Mutating a minibinder against a bacterial diphosphate synthase

The target is a sequence from bacterial 4-hydroxy-3-methylbut-2-en-1-yl diphosphate synthase (flavodoxin): MNDGIRFVSCPTCGRTRIDLIRIANEVEQRLAGCRKNIKVAVMGCVVNGPGEAREADIGIAGGDGVGLLFKKGQIIRKVPEDQLVECLLQEIDQM

The starting design is a helical minibinder of 65 residues: SSEEAVLRAIAIFILANLGVPPSERLVEIVMRVLRKYGVTDVEDFVKKQPEIMREAKRVVEEALG

Predicted structure:
Amino acid sequence: MNDGIRFVSCPTCGRTRIDLIRIANEVEQRLAGCRKNIKVAVMGCVVNGPGEAREADIGIAGGDGVGLLFKKGQIIRKVPEDQLVECLLQEIDQM
Amino acid sequence: SSEEAVLRAIAIFILANLGVPPSERLVEIVMRVLRKYGVTDVEDFVKKQPEIMREAKRVVEEALG
Repeated sequence: MNDGIRFVSCPTCGRTRIDLIRIANEVEQRLAGCRKNIKVAVMGCVVNGPGEAREADIGIAGGDGVGLLFKKGQIIRKVPEDQLVECLLQEIDQM
Repeated sequence: SSEEAVLRAIAIFILANLGVPPSERLVEIVMRVLRKYGVTDVEDFVKKQPEIMREAKRVVEEALG
């Protein structure tokens, strides 16, 4: 039950936000069957408890039209909304 | 605005790193810390990330009581 991608997500808490739910669902769909043991966070706000996102191996934090890619608690770069799915998949593929 | 969107994203990241649920109130508090440090984009935050994280932790803990 613990093989493969573990996914932590929540919608943004602001009025203007990227579509994190769609992005999370698309990433999860594209990673179906992936056997890598990594935790992926897609965050607008934290709904799965305080520690879940902090321990994520990789994730994005949402903003209006842009997301911030982070790995192991460090922000790596800003990514436009329309590139988030592919960026996240590319990073996960190399882990 | 695009600056606000970036600061909001950084604030959400900070609160998640502190293990704190990001209410709108807390996000605004952390955004004020980011502005205090002159952060307008991701590069500004990365340059001062340890210092900002320490101050954000302090301010958030005070807000939570």

The site combines target strands bearing hydrophobic L68, F70 and I75 with nearby loops. From the binder's first helix, A9, I10 and F13 rest on these strands, joined by V42 and F45 from its third helix. Binder I12 and P22 meet the target loop running from G44 to V46, and binder D41 forms a salt bridge with target K78.

All structures and outcomes here are computed rather than measured. Each variant carries mutations in the binder and is compared with the baseline, meaning the best design so far.

Problem: Binder I12 lies against target G44. What does I12L do?

Solution: It is predicted to be neutral, so the baseline stays. Leucine finds no steady contact, and binder P22 loses target C45 and V46. This suggests that these loop contacts contribute little.

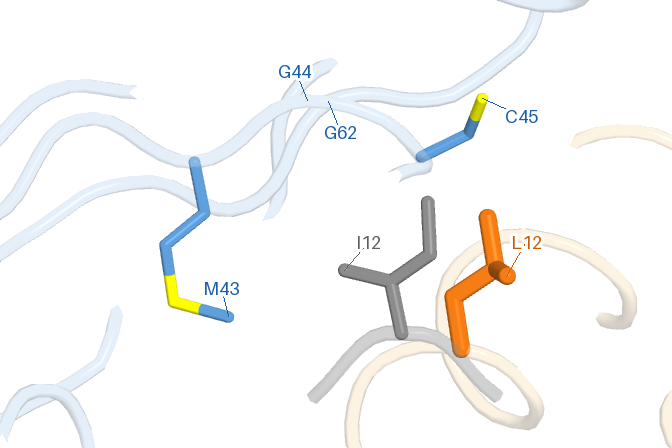
I12L near target G44 and C45, with the old side chain gray, the new one orange and target residues blue. Only one of the repeated predictions is pictured each time, with dashes for its possible hydrogen bonds; the text counts only contacts that most of the models share.

Problem: Binder A9, in the first helix, touches target L68. How does A9M fare?

Solution: It comes out ahead in the prediction and becomes the baseline. Methionine keeps target L68 and also reaches G62, G63 and V66, probably because its long, flexible side chain fills space that alanine leaves open. Binder N17 gains packing and a backbone hydrogen bond with target G73, and binder Q49 meets target Q74, while binder I10, I12 and P22 shed contacts.

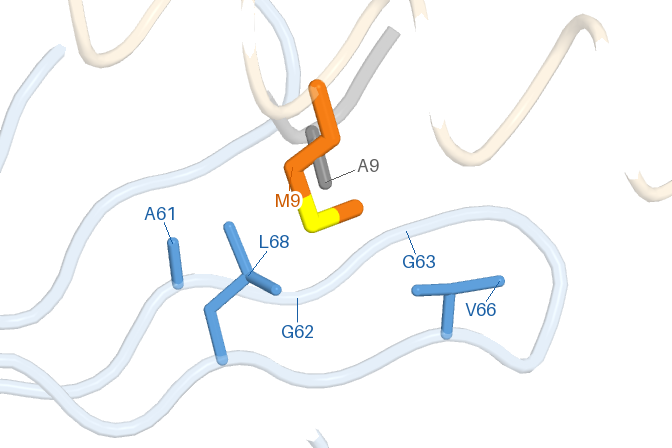
A9M beside target G62, G63, V66 and L68.

Problem: Binder A5 grazes target D64, the binder's loop residue P22 now meets target V47, and binder F45 rests on target I75. What follows from A5N, P22N and F45W?

Solution: The modelled interface deteriorates sharply, and the variant is dropped. No reliable bound arrangement emerges. Losing proline's rigidity or adding tryptophan's bulk could be responsible, but the effects cannot be separated.

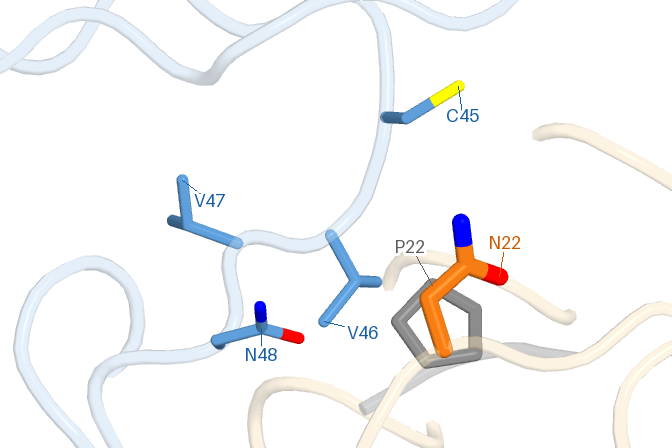
P22N beside target C45, V46, V47 and N48.

Problem: In the binder's third helix, V42 touches target L68, R77 and K78, and F45 touches target I75. Binder Q49 lies against target Q74 and hydrogen-bonds to the target I75 backbone. What about V42T, F45Y and Q49E?

Solution: Together they are predicted to destabilize the complex greatly, leaving its geometry uncertain. The baseline stands. Each mutation adds polarity or charge, and threonine's hydroxyl may be especially awkward beside target L68.

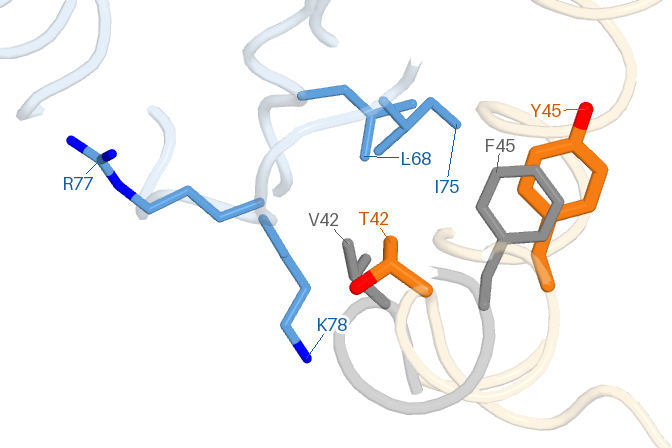
V42T and F45Y with target L68, I75, R77 and K78.

Problem: In this baseline, binder I12 contacts target C45 and V46, while binder F45 contacts target I75. What do I12V and F45Q change?

Solution: The pair is predicted to be neutral and is not adopted. Valine only brushes target C45, glutamine only brushes target I75, and binder F13 picks up target L68. Neither of the larger original side chains seems essential.

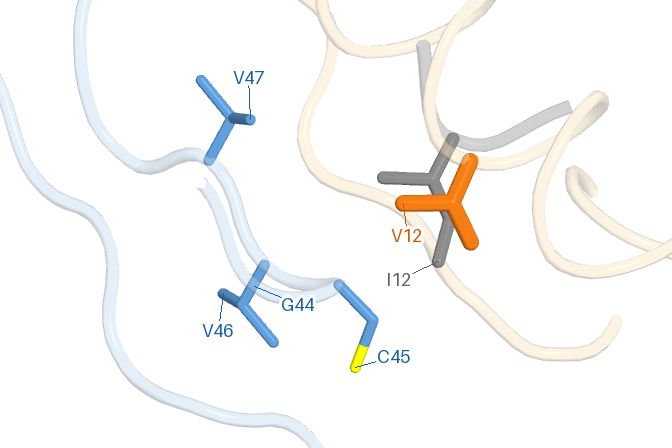
I12V beside target G44, C45, V46 and V47.

Problem: Binder V42 sits among target L68, R77 and K78. What happens with V42S alone?

Solution: The variant comes out far behind in the prediction, with no dependable placement on the target, and is discarded. Here the cost belongs to a single position. Valine's methyl groups probably cover the target's leucine and the hydrocarbon stems of its two basic residues, which small, polar serine cannot do. V42T may have suffered similarly.

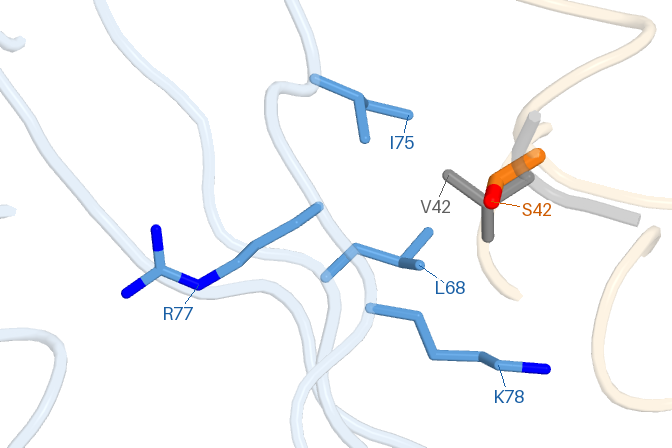
V42S among target L68, I75, R77 and K78.

Problem: Binder V6 touches target V66, and binder V46 touches target I75. Binder N17 meets target R54 and G73, hydrogen-bonding to the latter's backbone. How do V6D, N17V and V46I perform?

Solution: The modelled interface improves, and all three enter the baseline. Aspartate forms a salt bridge with target K78, replacing the one from binder D41. Valine keeps target G73 without the hydrogen bond, and isoleucine extends to target I76. Binder M9 trades target G62 for K78, and binder F13 trades target Q74 for L68. The new charge pair and the added packing may both help, though neither is isolated.

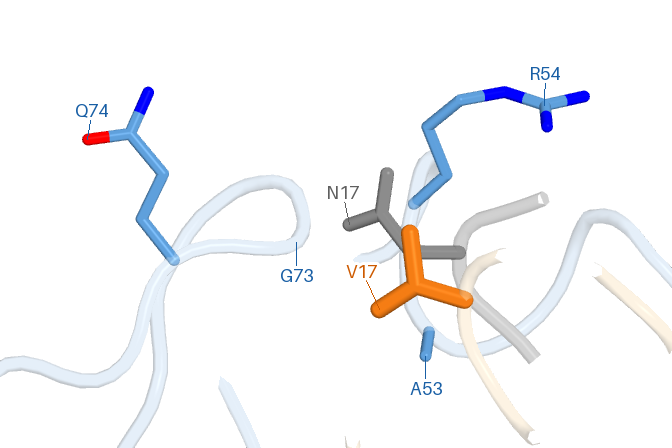
N17V near target A53, R54, G73 and Q74.

Problem: Binder M9 contacts target G63, V66, L68 and K78, and binder F13 spans target L68, F70, G73 and I75. What is the effect of M9K with F13I?

Solution: It is predicted to be strongly deleterious, and neither mutation is kept. The binder has no convincing docked position. Lysine probably brings an unwelcome charge into a greasy spot near target K78, while isoleucine lacks the ring's broad surface.

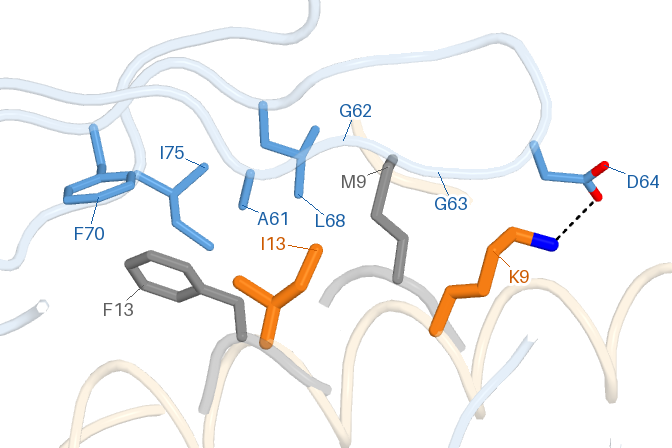
M9K and F13I with target G63, L68, F70 and I75.

Problem: Binder D6 packs and pairs with target K78, binder E24 in the second helix has no steady partner, and binder Q49 engages target Q74 and I75. Where do D6E, E24Q and Q49F lead?

Solution: This variant falls far behind in the prediction and is set aside. Glutamate keeps the salt bridge but not the packing, and phenylalanine retains only target Q74. Binder M9, I10 and I46 lose target K78, I75 and I76, respectively. The longer acid or the bulky ring may nudge the helices out of place.

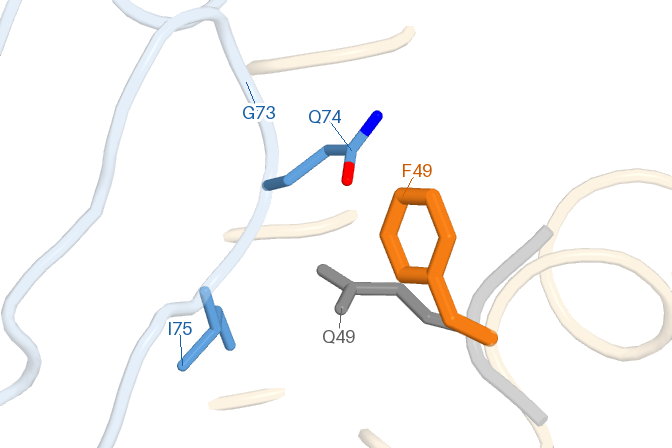
Q49F beside target G73, Q74 and I75.

Problem: Binder I12 touches target C45, the binder's loop residue G19 grazes target P50, and binder Q49 holds target Q74 and I75. What if Q49F comes with I12S and G19S?

Solution: The modelled interface deteriorates, so the baseline remains. Binder S19 packs against target P50 and hydrogen-bonds to the target G51 backbone, but binder S12 has no lasting contact. Binder positions 10 and 49 again lose target I75, a repeat that hints at a poor fit for the shared phenylalanine.

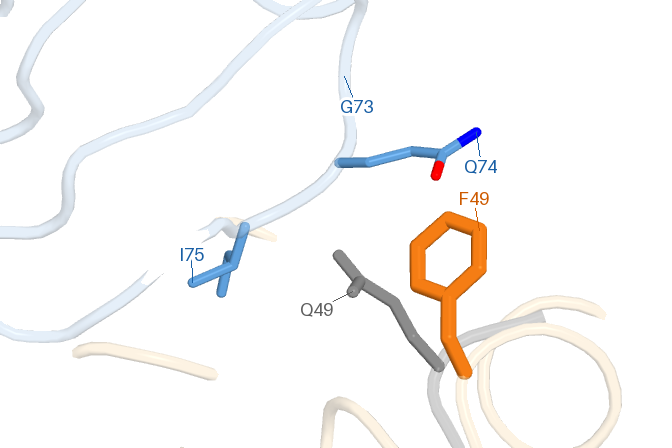
Q49F with target G73, Q74 and I75.

Problem: Binder F13 covers the patch around target F70, binder A16 lightly touches target M43 and A53, and binder Q49 meets target Q74 and I75. How do F13L, A16R and Q49M fare?

Solution: They are predicted to destabilize the complex severely and are dropped. Without a trustworthy bound structure the cause is uncertain, but leucine may cover too little of the patch, or arginine may crowd alanine's small space.

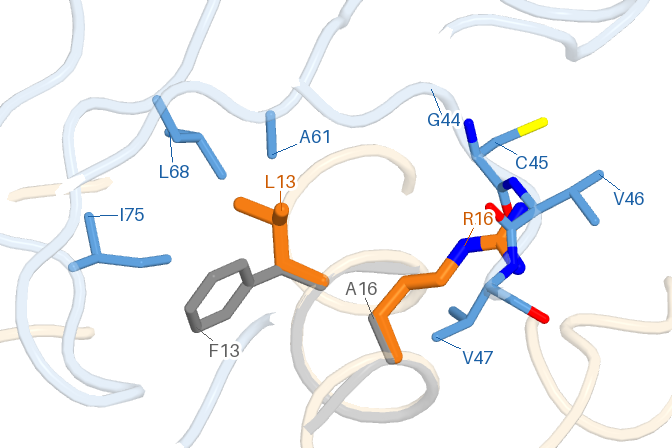
F13L and A16R laid onto the earlier design's pose, with target C45, V47, L68 and I75.

Problem: Binder D6 makes its salt bridge with target K78, and binder E24 has no regular contact. What do D6N and E24I do?

Solution: The pair comes out behind in the prediction and is not kept. Asparagine hardly reaches target K78, and isoleucine finds no partner. Binder D41 regains its bridge, but binder M9, I10 and I46 lose packing. Since asparagine resembles aspartate in shape, the missing charge is the likelier cause.

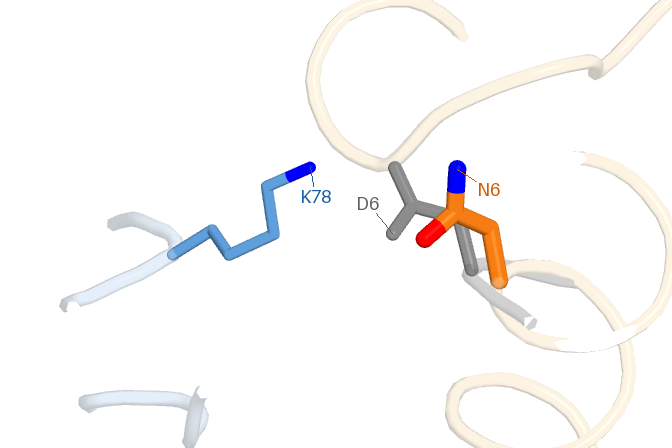
D6N beside target K78.

Problem: Binder I10 and Q49 both touch target I75, with the glutamine also meeting target Q74. What comes of I10F and Q49Y?

Solution: The modelled interface deteriorates greatly, leaving the baseline in place. Phenylalanine contacts target L68, and tyrosine hydrogen-bonds to the target G73 backbone, so both leave target I75. Binder V17 loses target G73 and binder V42 loses target L68, suggesting that the added bulk disturbs packing elsewhere.

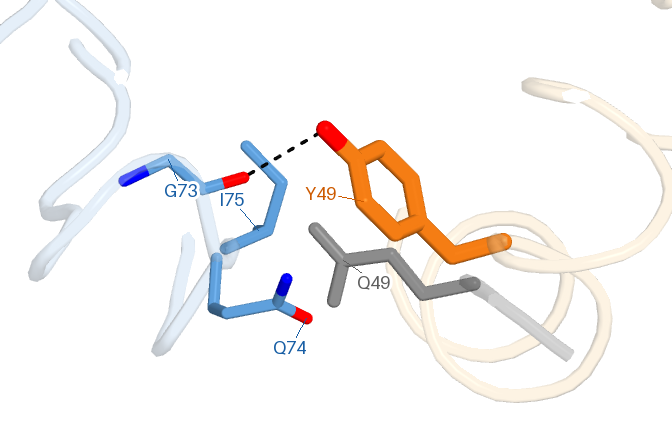
Q49Y near target G73, Q74 and I75.

Problem: Binder A16 skims target M43 and A53, while binder I46 lies on target I75 and I76. What about A16V with I46E?

Solution: The combination is predicted to be highly deleterious, yields no credible binding geometry and is discarded. Placing a carboxylate against two isoleucines is probably costly because it must give up water, and branched valine may also fit poorly.

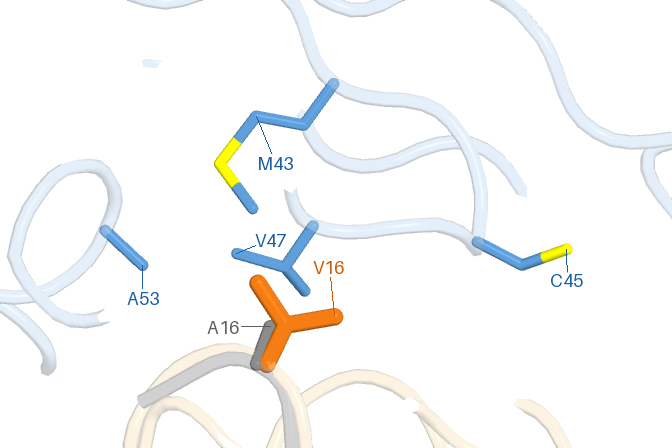
A16V laid onto the earlier design's pose, with target M43, C45, V47 and A53.

Problem: Binder V27, in the second helix, has no steady contact, and binder F45 leans on target I75. How do V27I and F45Y perform?

Solution: They are predicted to stabilize the complex, and both join the baseline. Isoleucine reaches target R15 and tyrosine keeps target I75, although binder I46 loses target I76. An extra methyl group may help the second helix engage the arginine, but tyrosine could contribute too. Its acceptance here makes it a less likely culprit in the earlier variant with V42T.

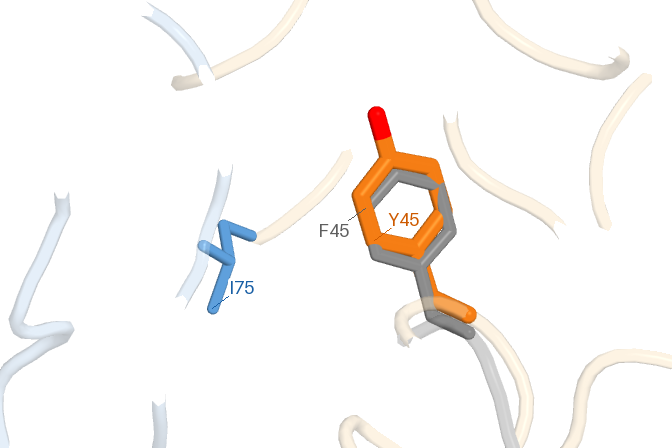
F45Y beside target I75.

Problem: Binder V17 touches target R54 and G73, with its backbone hydrogen-bonded to that arginine. Binder V42 touches target L68 and K78. What happens with V17E and V42D?

Solution: The variant lands far behind in the prediction, cannot be placed reliably and is dropped. Nearby positive charges apparently do not make up for replacing nonpolar packing with acids. The result agrees with V42S, though V17E may share the blame.

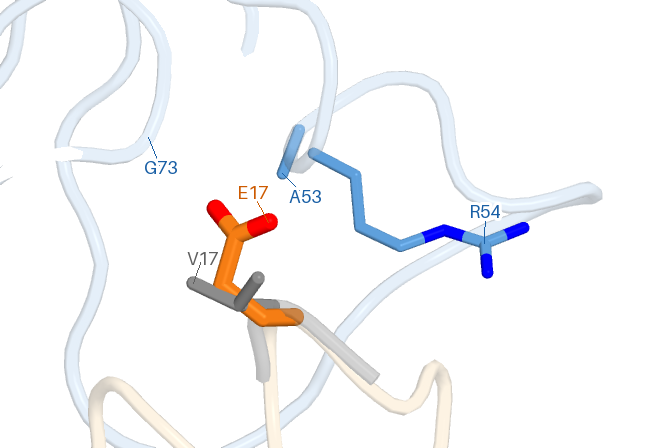
V17E near target A53, R54 and G73.

Problem: Binder E24 now forms a salt bridge with target R15, and binder Q49 still packs and hydrogen-bonds along target Q74 and I75. What do E24D and Q49A change?

Solution: The prediction is about level, and the baseline is retained. Aspartate preserves the bridge, while alanine has no steady contact. Glutamine's hydrogen bond therefore looks dispensable, so any harm from aromatic residues here more likely comes from their bulk.

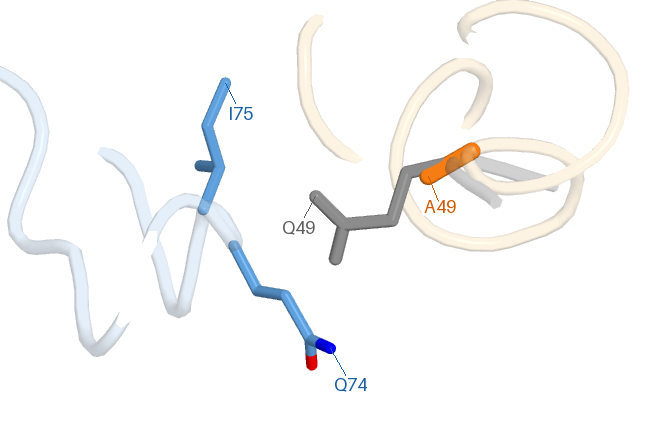
Q49A beside target Q74 and I75.

Problem: Binder A16 grazes target M43, G51 and A53, binder I46 rests on target I75, and binder Q49 meets target Q74 and I75. Where do A16D, I46A and Q49S lead?

Solution: They are predicted to be deleterious and are not adopted. Aspartate packs against target P50 and G51 and hydrogen-bonds to the backbone of target G51, E52 and A53. Alanine, however, scarcely reaches target I75, and serine has no stable partner. The new hydrogen bonds may not repay the lost hydrophobic cover and the cost of burying an acid.

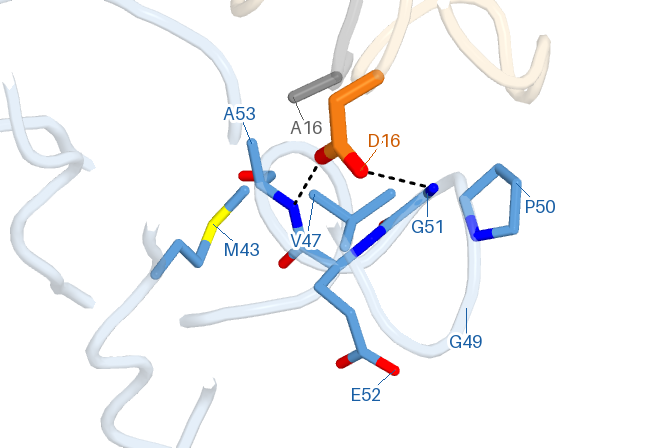
A16D with target P50, G51, E52 and A53.

Problem: Binder M9 contacts target G63, V66, L68 and K78, and binder V17 contacts target R54 and G73. What is the effect of M9V with V17S?

Solution: The modelled interface deteriorates markedly, and the baseline holds. Valine touches target G62, V66 and L68 but misses G63 and K78. Serine gives up both old partners and only brushes target G51. Shorter side chains probably sacrifice more than a new salt bridge between binder R8 and target D64 can restore.

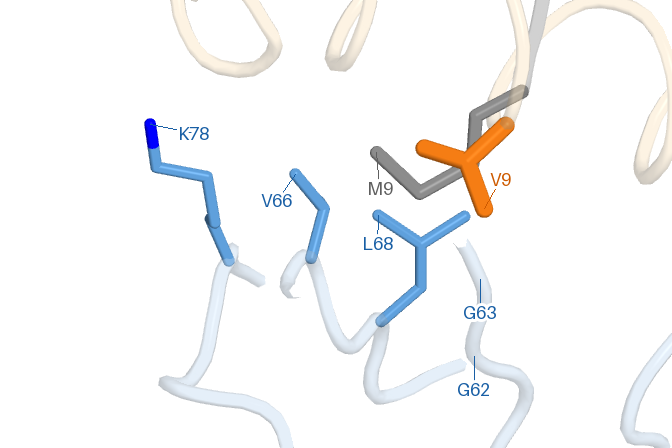
M9V among target G62, G63, V66, L68 and K78.

The best design overall carries V6D, A9M, N17V, V27I, F45Y and V46I: SSEEADLRMIAIFILAVLGVPPSERLIEIVMRVLRKYGVTDVEDYIKKQPEIMREAKRVVEEALG

It comes out far ahead of the start in the prediction, and its interface is modelled with confidence, although binder R8 sits near the like charge of target R15.

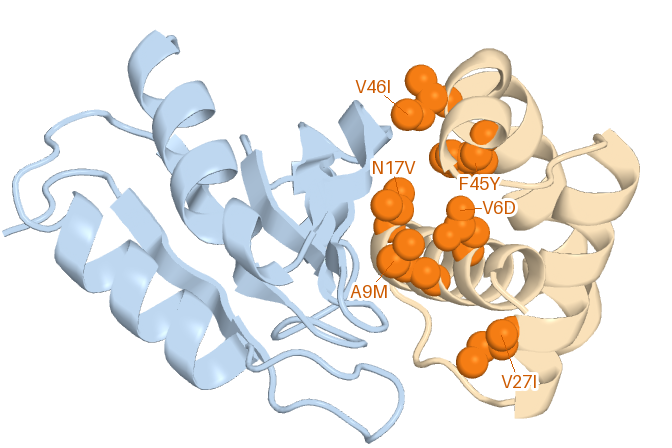
The final complex, with the target pale blue, the binder pale orange and side chains that differ from the start as orange spheres.

For this target, the predictions favor nonpolar cover over its strand residues V66, L68, F70 and I75. The clearest evidence, from single mutations, supports long, flexible methionine at binder position 9 and hydrophobic valine at 42. Combined mutations suggest that the binder also wants an aromatic ring at 13 and aliphatic side chains at 10, 17 and 46.

Around that core, the predictions lean toward a short acid at binder position 6, facing target K78. The favored design also meets target R15 with isoleucine at binder position 27 and an acid at 24, and rests binder Y45 on target I75. Binder positions 12, 45 and 49 tolerate some substitutions.

The predictions discourage polar or charged replacements in the core, and every variant with an aromatic residue at binder position 49 or something larger than alanine at 16 falls behind, though always alongside other mutations. New hydrogen bonds and salt bridges do not rescue the variants that give up central hydrophobic packing.